Substitutions in a minibinder against a Bradyrhizobium DUF2188 domain-containing protein

Target, the DUF2188 domain-containing protein: MAGVQYFVTRYKGQWAVSLKDVYSGPYATEQEAIGVAVESAHEQGQAGNDAQVLVQGHDNRFRSEWVYGCDPYPPG

Starting binder: MSENERMLREFLERQGIFSDAEIDRIMRTFRRFARSEEAAINKYGQAIMLVHNADSSEEAFEAIMRALMQD

Folding the sequences together gives this model.
């Protein structure tokens, strides 16, 4: 499988992490959800997949937050 | 045909709330408006968020169509 994308989204006043149709959460804060997503993306990258984390912003557009092989793990 | 297109279609199918006709319409609109890899990833993420937050399949469908047509 080529690359995977973890989406950190707003969910009913909290946050969720999504990969395809698999969800985890809710998480009380954006940072908690990002941490979970980055951990999962890092595991995928270690397994040989391109992997990244995308986060929902205020305009409902997703920003790239962390990319395996480009950003440090653990994130600073 | 792209990986993002395939993932979006599979996602919509697995939700089990959209008809084949609705999925086909979403996918045609996605192909028309998602003109770059970055746009395709963004619209796929928006579809995920909208399905999770919708109160009905009708709301989800309408919201996804609206989001797909935004630049």
């Amino acid at each position: 499988m080529a690359g995977v994308q973890y989406f950190v989204t707003r969910y009913k006043g909290q946050w969720a992490v999504s990969l395809k149709d698999v969800y985890s959460g809710p998480y009380a804060t954006e940072q908690e959800a990002i941490g979970v997503a980055v951990e999962s993306a890092h595991e995928q990258g270690q397994a040989g997949n391109d992997a990244q984390v995308l986060v929902q912003g205020h305009d409902n557009r997703f920003r790239s937050e962390w990319v395996y092989g480009c950003d440090p793990y653990p994130p600073g | 045909m792209s990986e993002n297109e395939r993932m979006l279609r599979e996602f919509l199918e697995r939700q089990g709330i959209f008809s084949d006709a609705e999925i086909d319409r979403i996918m045609r609109t996605f192909r028309r408006f998602a003109r770059s890899e970055e746009a395709a990833i963004n619209k796929y993420g928006q579809a995920i968020m909208l399905v999770h937050n919708a109160d009905s399949s009708e709301e989800a469908f309408e919201a996804i169509m609206r989001a797909l047509m935004q630049d």

All structures and outcomes here are computed rather than measured, with each effect judged by comparing how the predicted interfaces score.

1. Asp71Tyr, in the binder's terminal loop, scores below the starting design. Both residues hydrogen bond to target Arg61 through their backbone, so the ring adds no new contact, while binder Gln46 loses its packing against target Phe62. The starting design remains the parent sequence, which is replaced only when a variant scores above it.

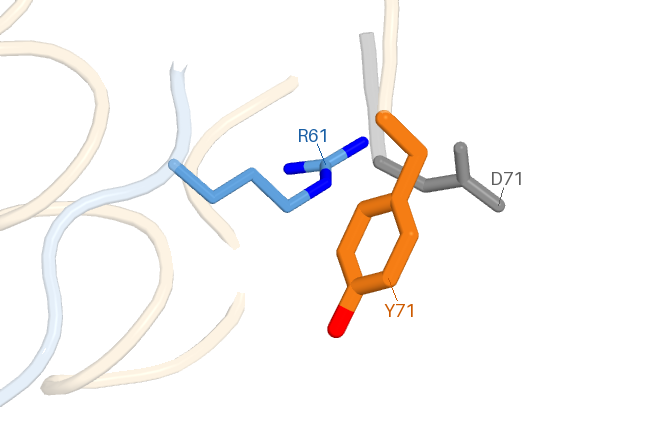
Asp71Tyr beside target Arg61, with the old side chain in gray, the new one in orange and the target in blue. Here and below, any dashes link polar atoms that lie close in one sampled model; the discussion ignores those that don't recur across predictions.

2. Glu3Pro, in the binder's first helix, scores level with the parent sequence. The glutamate rests against target Ala2, whereas the proline has no lasting partner. That contact appears to contribute little.

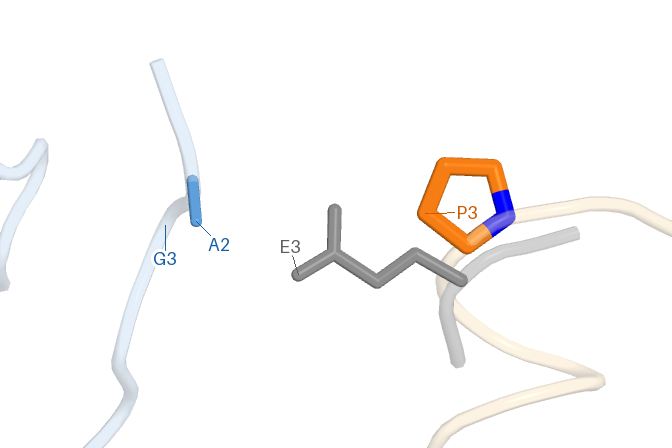
Glu3Pro with target Ala2 and Gly3.

3. Asn4Asp in helix 1 and His52Tyr in helix 3 together leave the score about unchanged. Asp4 touches target Met1 and hydrogen bonds to its backbone, where the asparagine has no stable contact. Tyr52 keeps the histidine's packing against target Tyr11 and Tyr23 and adds a hydrogen bond to target Ser18. Losses elsewhere, including binder Asn53's contact with target Tyr11, may offset these gains, and neither substitution is kept.

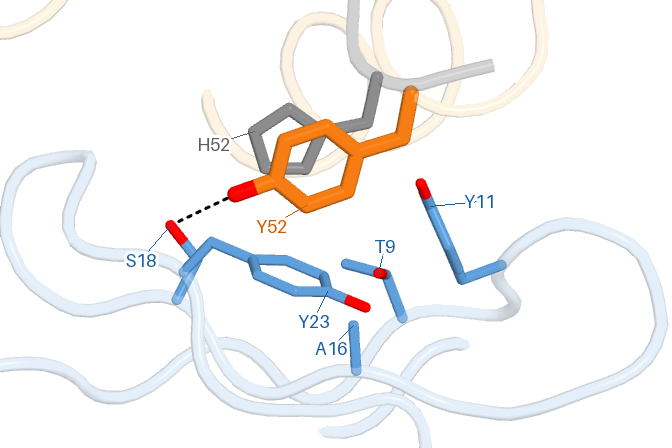
His52Tyr among target Tyr11, Ser18 and Tyr23.

4. Tyr44Leu with His52Phe, both in helix 3, scores below the parent sequence. Leu44 still meets target Phe7, and Phe52 retains target Tyr11 and Tyr23 while reaching Ser18. Both substitutions remove polar groups, which could matter, but this round cannot assign the drop to either.

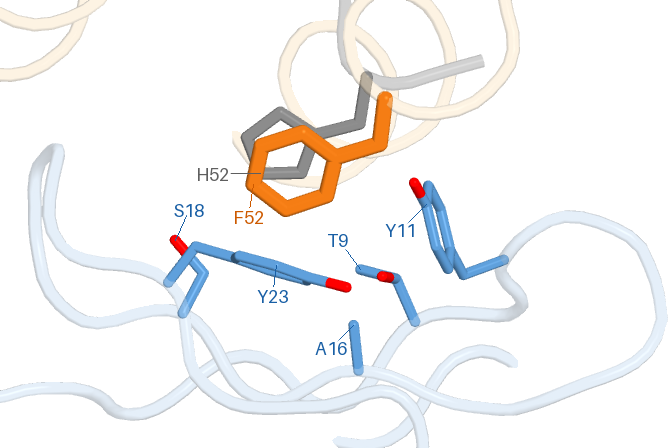
His52Phe with target Tyr11, Ser18 and Tyr23.

5. With Met49Asp in helix 3, the design scores below the parent sequence. Methionine lies across target Thr9, Gln56 and Asn60; aspartate keeps the first two and hydrogen bonds to Gln56. A plausible cost is the partial burial of a negative charge among neutral side chains, which the new bond may not repay.

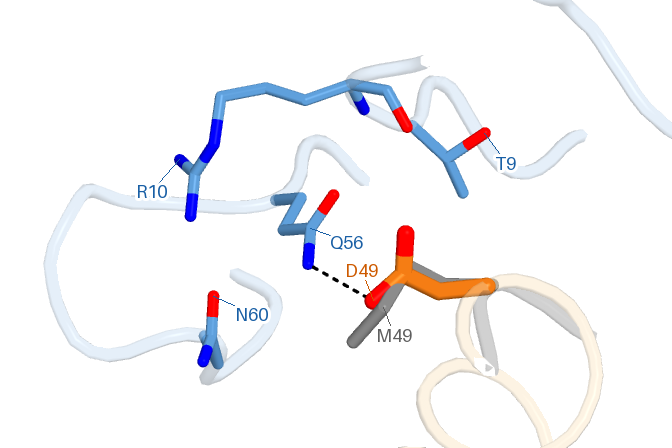
Met49Asp near target Thr9, Gln56 and Asn60.

6. Glu3Phe combined with Tyr44Met scores below the parent sequence. Phe3 extends the old contact with target Ala2 to Gly3, and Met44 takes the tyrosine's place against target Phe7. In helix 1, binder Met7 gains target Lys20 while binder Phe11 loses target Asp21. These exchanges offer no clear explanation for the decline.

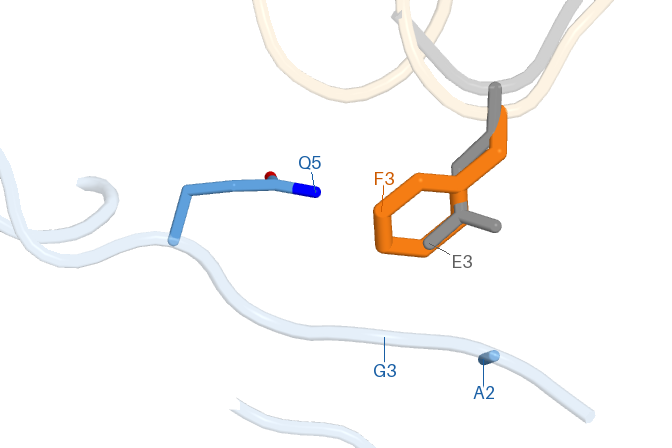
Glu3Phe beside target Ala2, Gly3 and Gln5.

7. His52Val, made alone, scores below the parent sequence. Valine touches the same target residues as histidine, Tyr11 and Tyr23, so the difference may lie in the quality of the fit. A short, branched side chain probably covers those rings less well than a flat ring does, and valine is also less at home in a helix.

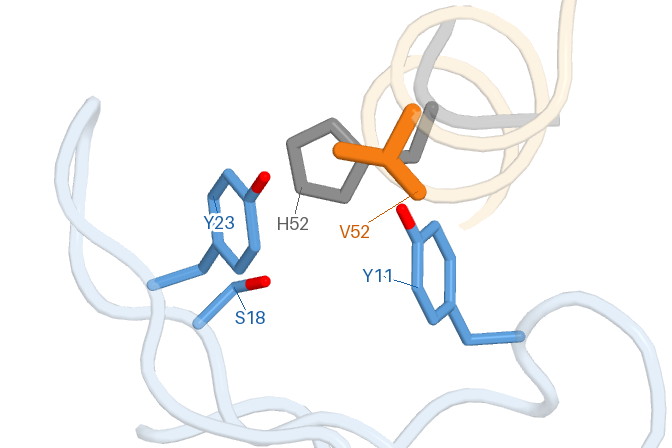
His52Val with target Tyr11, Ser18 and Tyr23.

8. The helix 3 substitution Asn53Asp scores below the parent sequence. Asparagine hydrogen bonds to the backbone of target Arg10 and Lys12 and leans on Tyr11, but aspartate holds none of these contacts. The two are nearly the same shape, which points to the amide's ability to donate hydrogen bonds. A carboxylate cannot do this and would be repelled by backbone carbonyls.

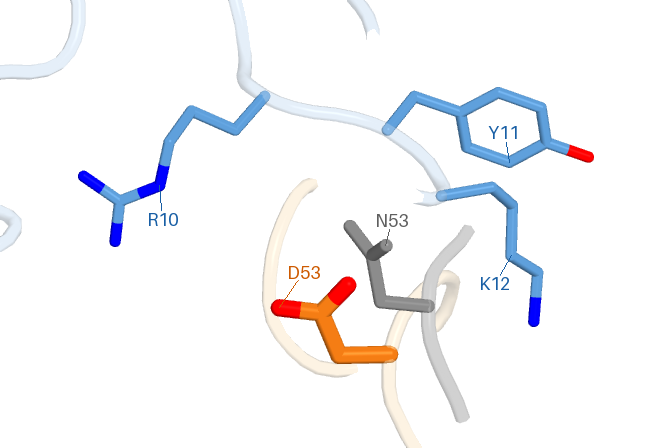
Asn53Asp alongside target Arg10, Tyr11 and Lys12.

9. Met49Phe scores on a par with the parent sequence and is set aside. The ring keeps target Thr9 and Gln56 and trades Asn60 for Arg10, while binder His52 loses target Tyr23. Aromatic bulk seems to be tolerated here without bringing a net benefit.

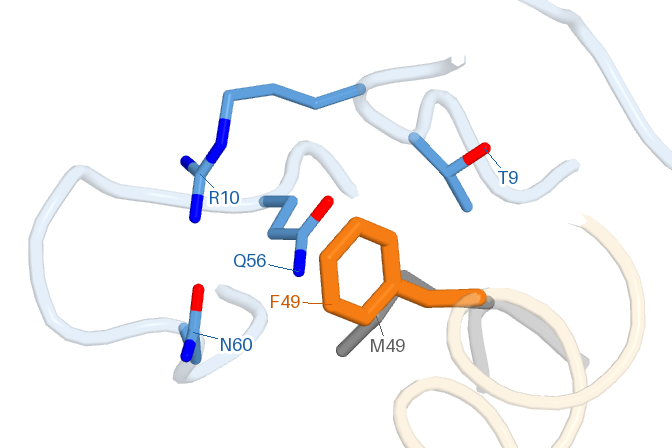
Met49Phe among target Thr9, Arg10, Gln56 and Asn60.

10. Met49Ser scores above the parent sequence and is carried forward. Serine gives up target Asn60, stays against Thr9 and hydrogen bonds to Gln56. Aspartate bonds to the same residue in round 5 and fares worse, suggesting that this polar patch prefers a small, uncharged partner.

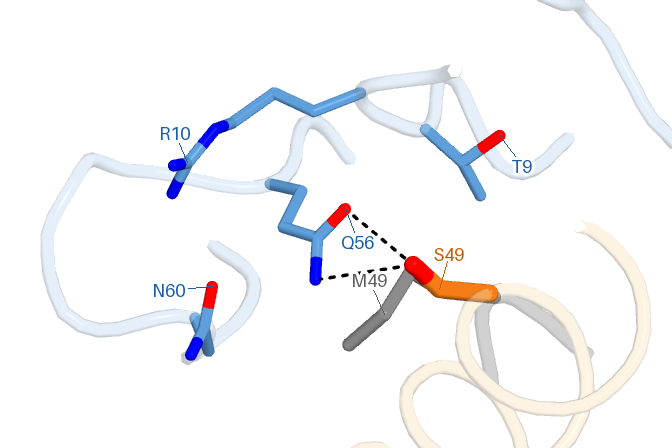
Met49Ser near target Thr9, Gln56 and Asn60.

11. Gly45Trp and His52Leu, both in helix 3, together score far below the parent sequence. In the parent, Gly45 only grazes target Phe7 and Phe62, while His52 sits against target Tyr11 and Tyr23 and hydrogen bonds to the latter. The variant cannot be placed reliably on the target, so its contacts are unknown. Tryptophan may be too large, but the loss of histidine could also contribute.

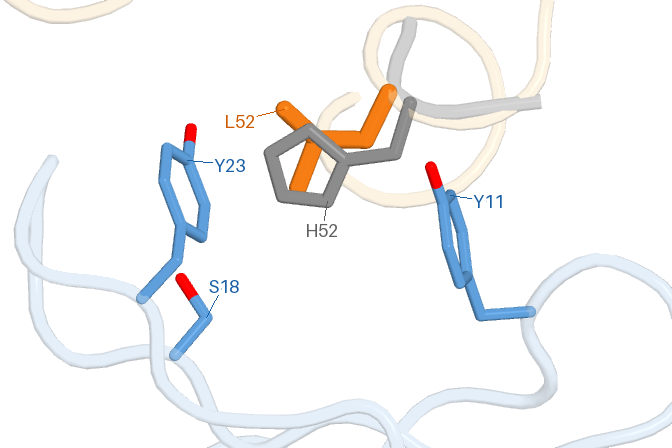
His52Leu laid onto the parent's pose, with target Tyr11, Ser18 and Tyr23.

12. Arg14Leu, in helix 1, makes little difference to the score and is not kept. Leucine still touches target Asp21 but cannot form the arginine's salt bridge with it. That bridge appears dispensable, although a regained contact between binder Ile41 and target Leu54 may compensate.

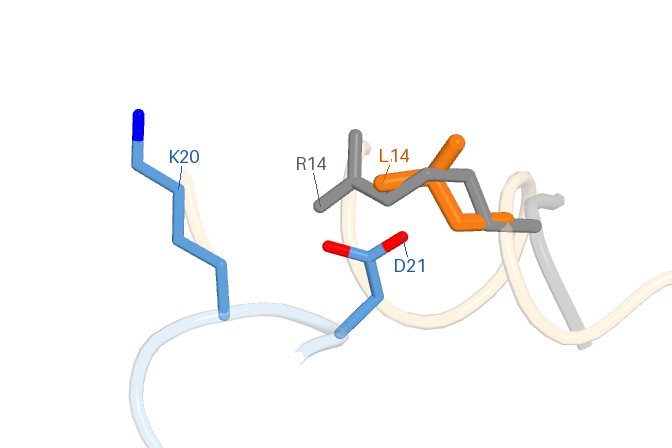
Arg14Leu beside target Lys20 and Asp21.

13. Pairing Ile41Val with Asn53Glu in helix 3 puts the score below that of the parent sequence. Val41 remains on target Phe7. Glu53 touches target Tyr11 and Lys12 and keeps the hydrogen bond to the Lys12 backbone, but loses the one to Arg10. This fits the preference for an amide suggested by round 8, though the smaller side chain at 41 may share the cost.

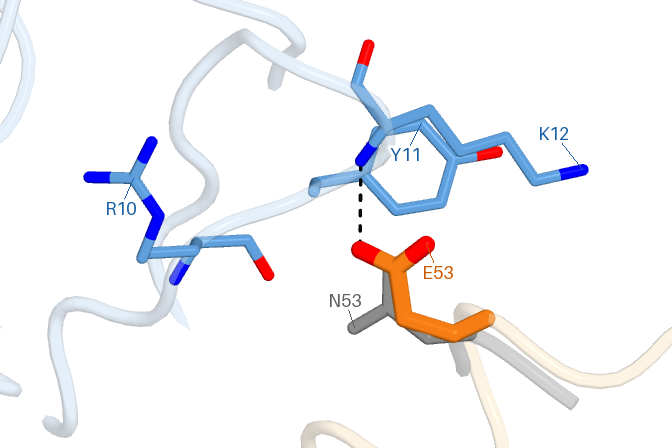
Asn53Glu alongside target Arg10, Tyr11 and Lys12.

14. Gly45Met scores above the parent sequence and joins Ser49 in the design. Where glycine hardly reaches target Phe7 and Phe62, methionine packs against both, probably filling a hydrophobic gap with its flexible chain. The binder also shifts on the target: its Tyr44 leaves target Phe7 to hydrogen bond with target Asp21, its Arg14 loses the salt bridge to that aspartate, and its Asn42 settles against target Phe62. The gain may partly reflect this rearrangement.

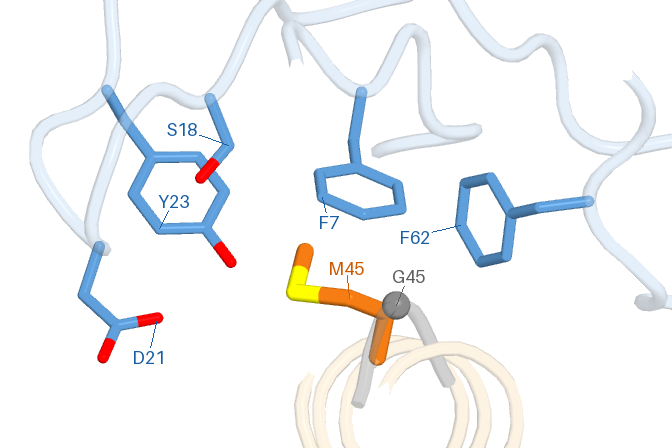
Gly45Met with target Phe7, Asp21, Tyr23 and Phe62.

15. Met45Arg with the neighboring Gln46Glu scores far below the parent sequence. Before the change, Met45 covers target Phe7 and Phe62, and Gln46 lies along target Asn60, Arg61 and Phe62; afterward, the prediction gives no trustworthy arrangement of the complex. Placing charges against an aromatic patch is a likely problem, but the two effects cannot be separated.

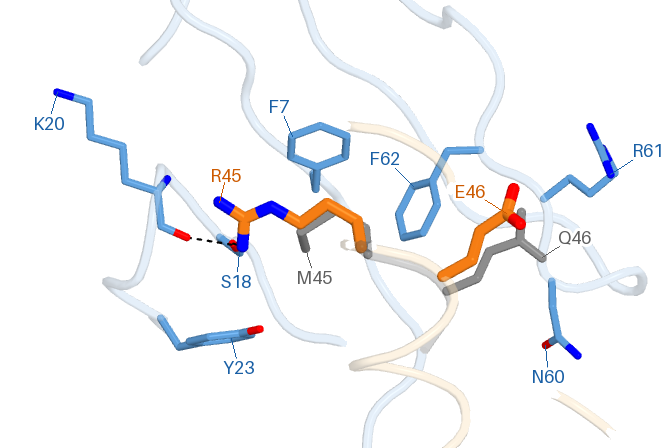
Met45Arg and Gln46Glu with target Phe7, Asn60, Arg61 and Phe62.

16. Met45Thr on its own scores far below the parent sequence. The methionine that meets target Phe7 and Phe62 is gone, and the binder's placement becomes uncertain. Since glycine supports a defined complex, lost bulk is unlikely to be the whole reason. Threonine's branch and hydroxyl may sit badly close to the helix, without the reach to cover the rings.

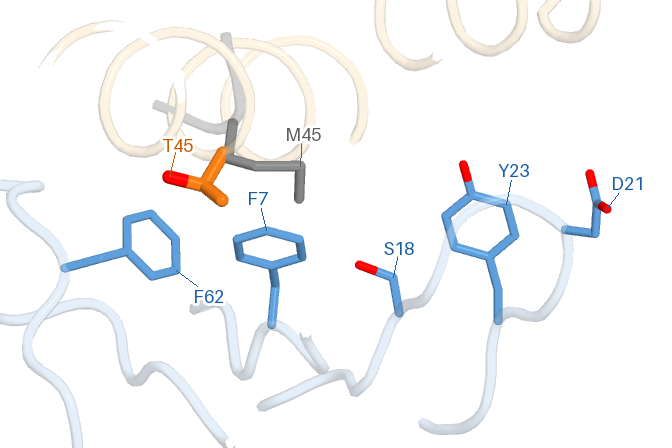
Met45Thr near target Phe7, Tyr23 and Phe62.

17. Tyr44Arg in helix 3 and Met69Arg in helix 4 together score above the parent sequence, and both are retained. Arg44 replaces the tyrosine's hydrogen bond and packing at target Asp21 with a salt bridge. Binder position 69 has no persistent target contact before or after. The charge pair is the more visible explanation, but neither substitution is tested alone.

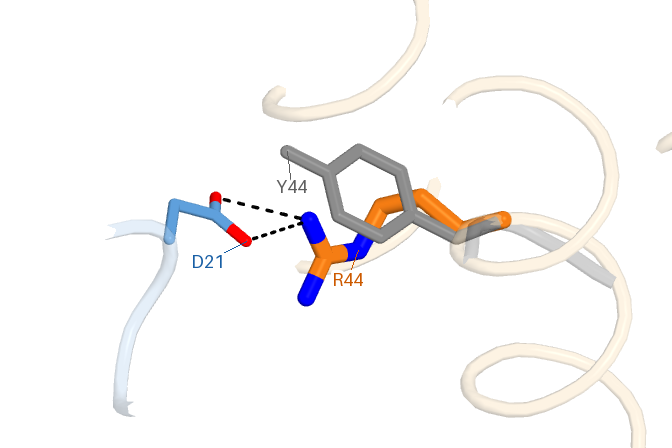
Tyr44Arg beside target Asp21.

18. Gln46Met scores about even with the parent sequence, so glutamine stays. Either side chain lies against target Asn60, Arg61 and Phe62, and the variant adds a hydrogen bond from binder Ser49 to target Thr9. In this pose, length and shape seem to matter more at 46 than the amide does.

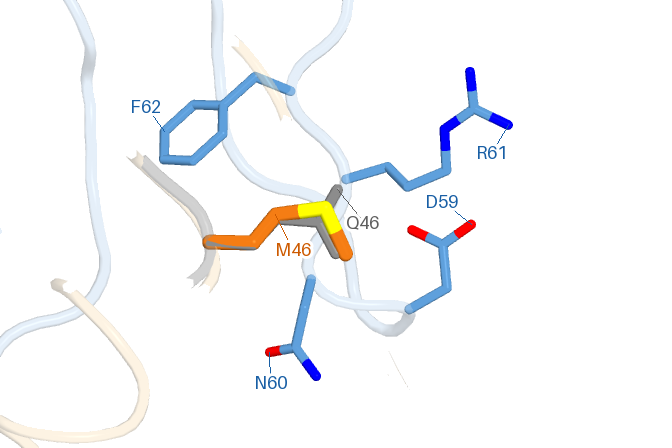
Gln46Met with target Asp59, Asn60, Arg61 and Phe62.

The best design comes from round 17 and carries Tyr44Arg, Gly45Met, Met49Ser and Met69Arg. It scores far above the starting binder, and its interface is predicted with confidence.

Final sequence: MSENERMLREFLERQGIFSDAEIDRIMRTFRRFARSEEAAINKRMQAISLVHNADSSEEAFEAIMRALRQD

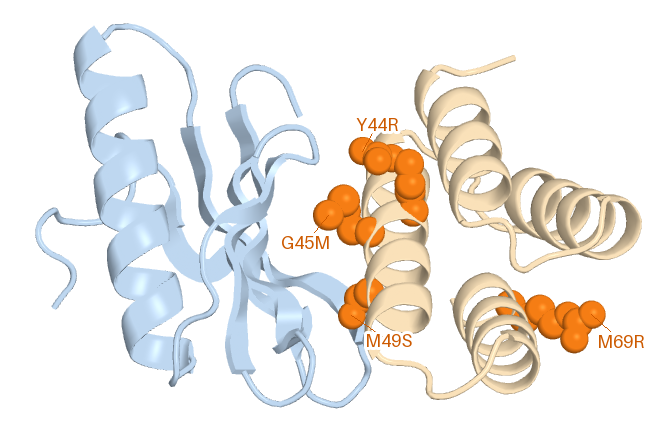
The final complex, with the target in pale blue, the binder in pale orange and the side chains that differ from the start as orange spheres.

The predictions favor a binder that lays helix 3 across the target's strands, with hydrophobic packing in the middle and polar contacts on either side. At binder position 45 they favor a long, flexible, nonpolar side chain, methionine, against target Phe7 and Phe62. Around it, binder Ile41 meets target Phe7, binder Asn42 hydrogen bonds to the backbone of target Phe62, and position 46 accepts glutamine or methionine.

Further along the binder, the preferred residues are a small, neutral serine at 49 for target Gln56, histidine at 52 for target Tyr11 and Tyr23, and asparagine at 53 for the backbone of target Arg10 and Lys12. Arginine at binder position 44 complements target Asp21, although its predicted benefit is seen only together with Met69Arg.

The predictions disfavor threonine at binder position 45, aspartate at 49 or 53, valine at 52 and tyrosine at 71. Tryptophan or arginine at 45 and glutamate at 46 or 53 also look risky, on the weaker evidence of paired substitutions. The single substitutions in helix 1 change little, which suggests that predicted binding depends mainly on the fit of helix 3.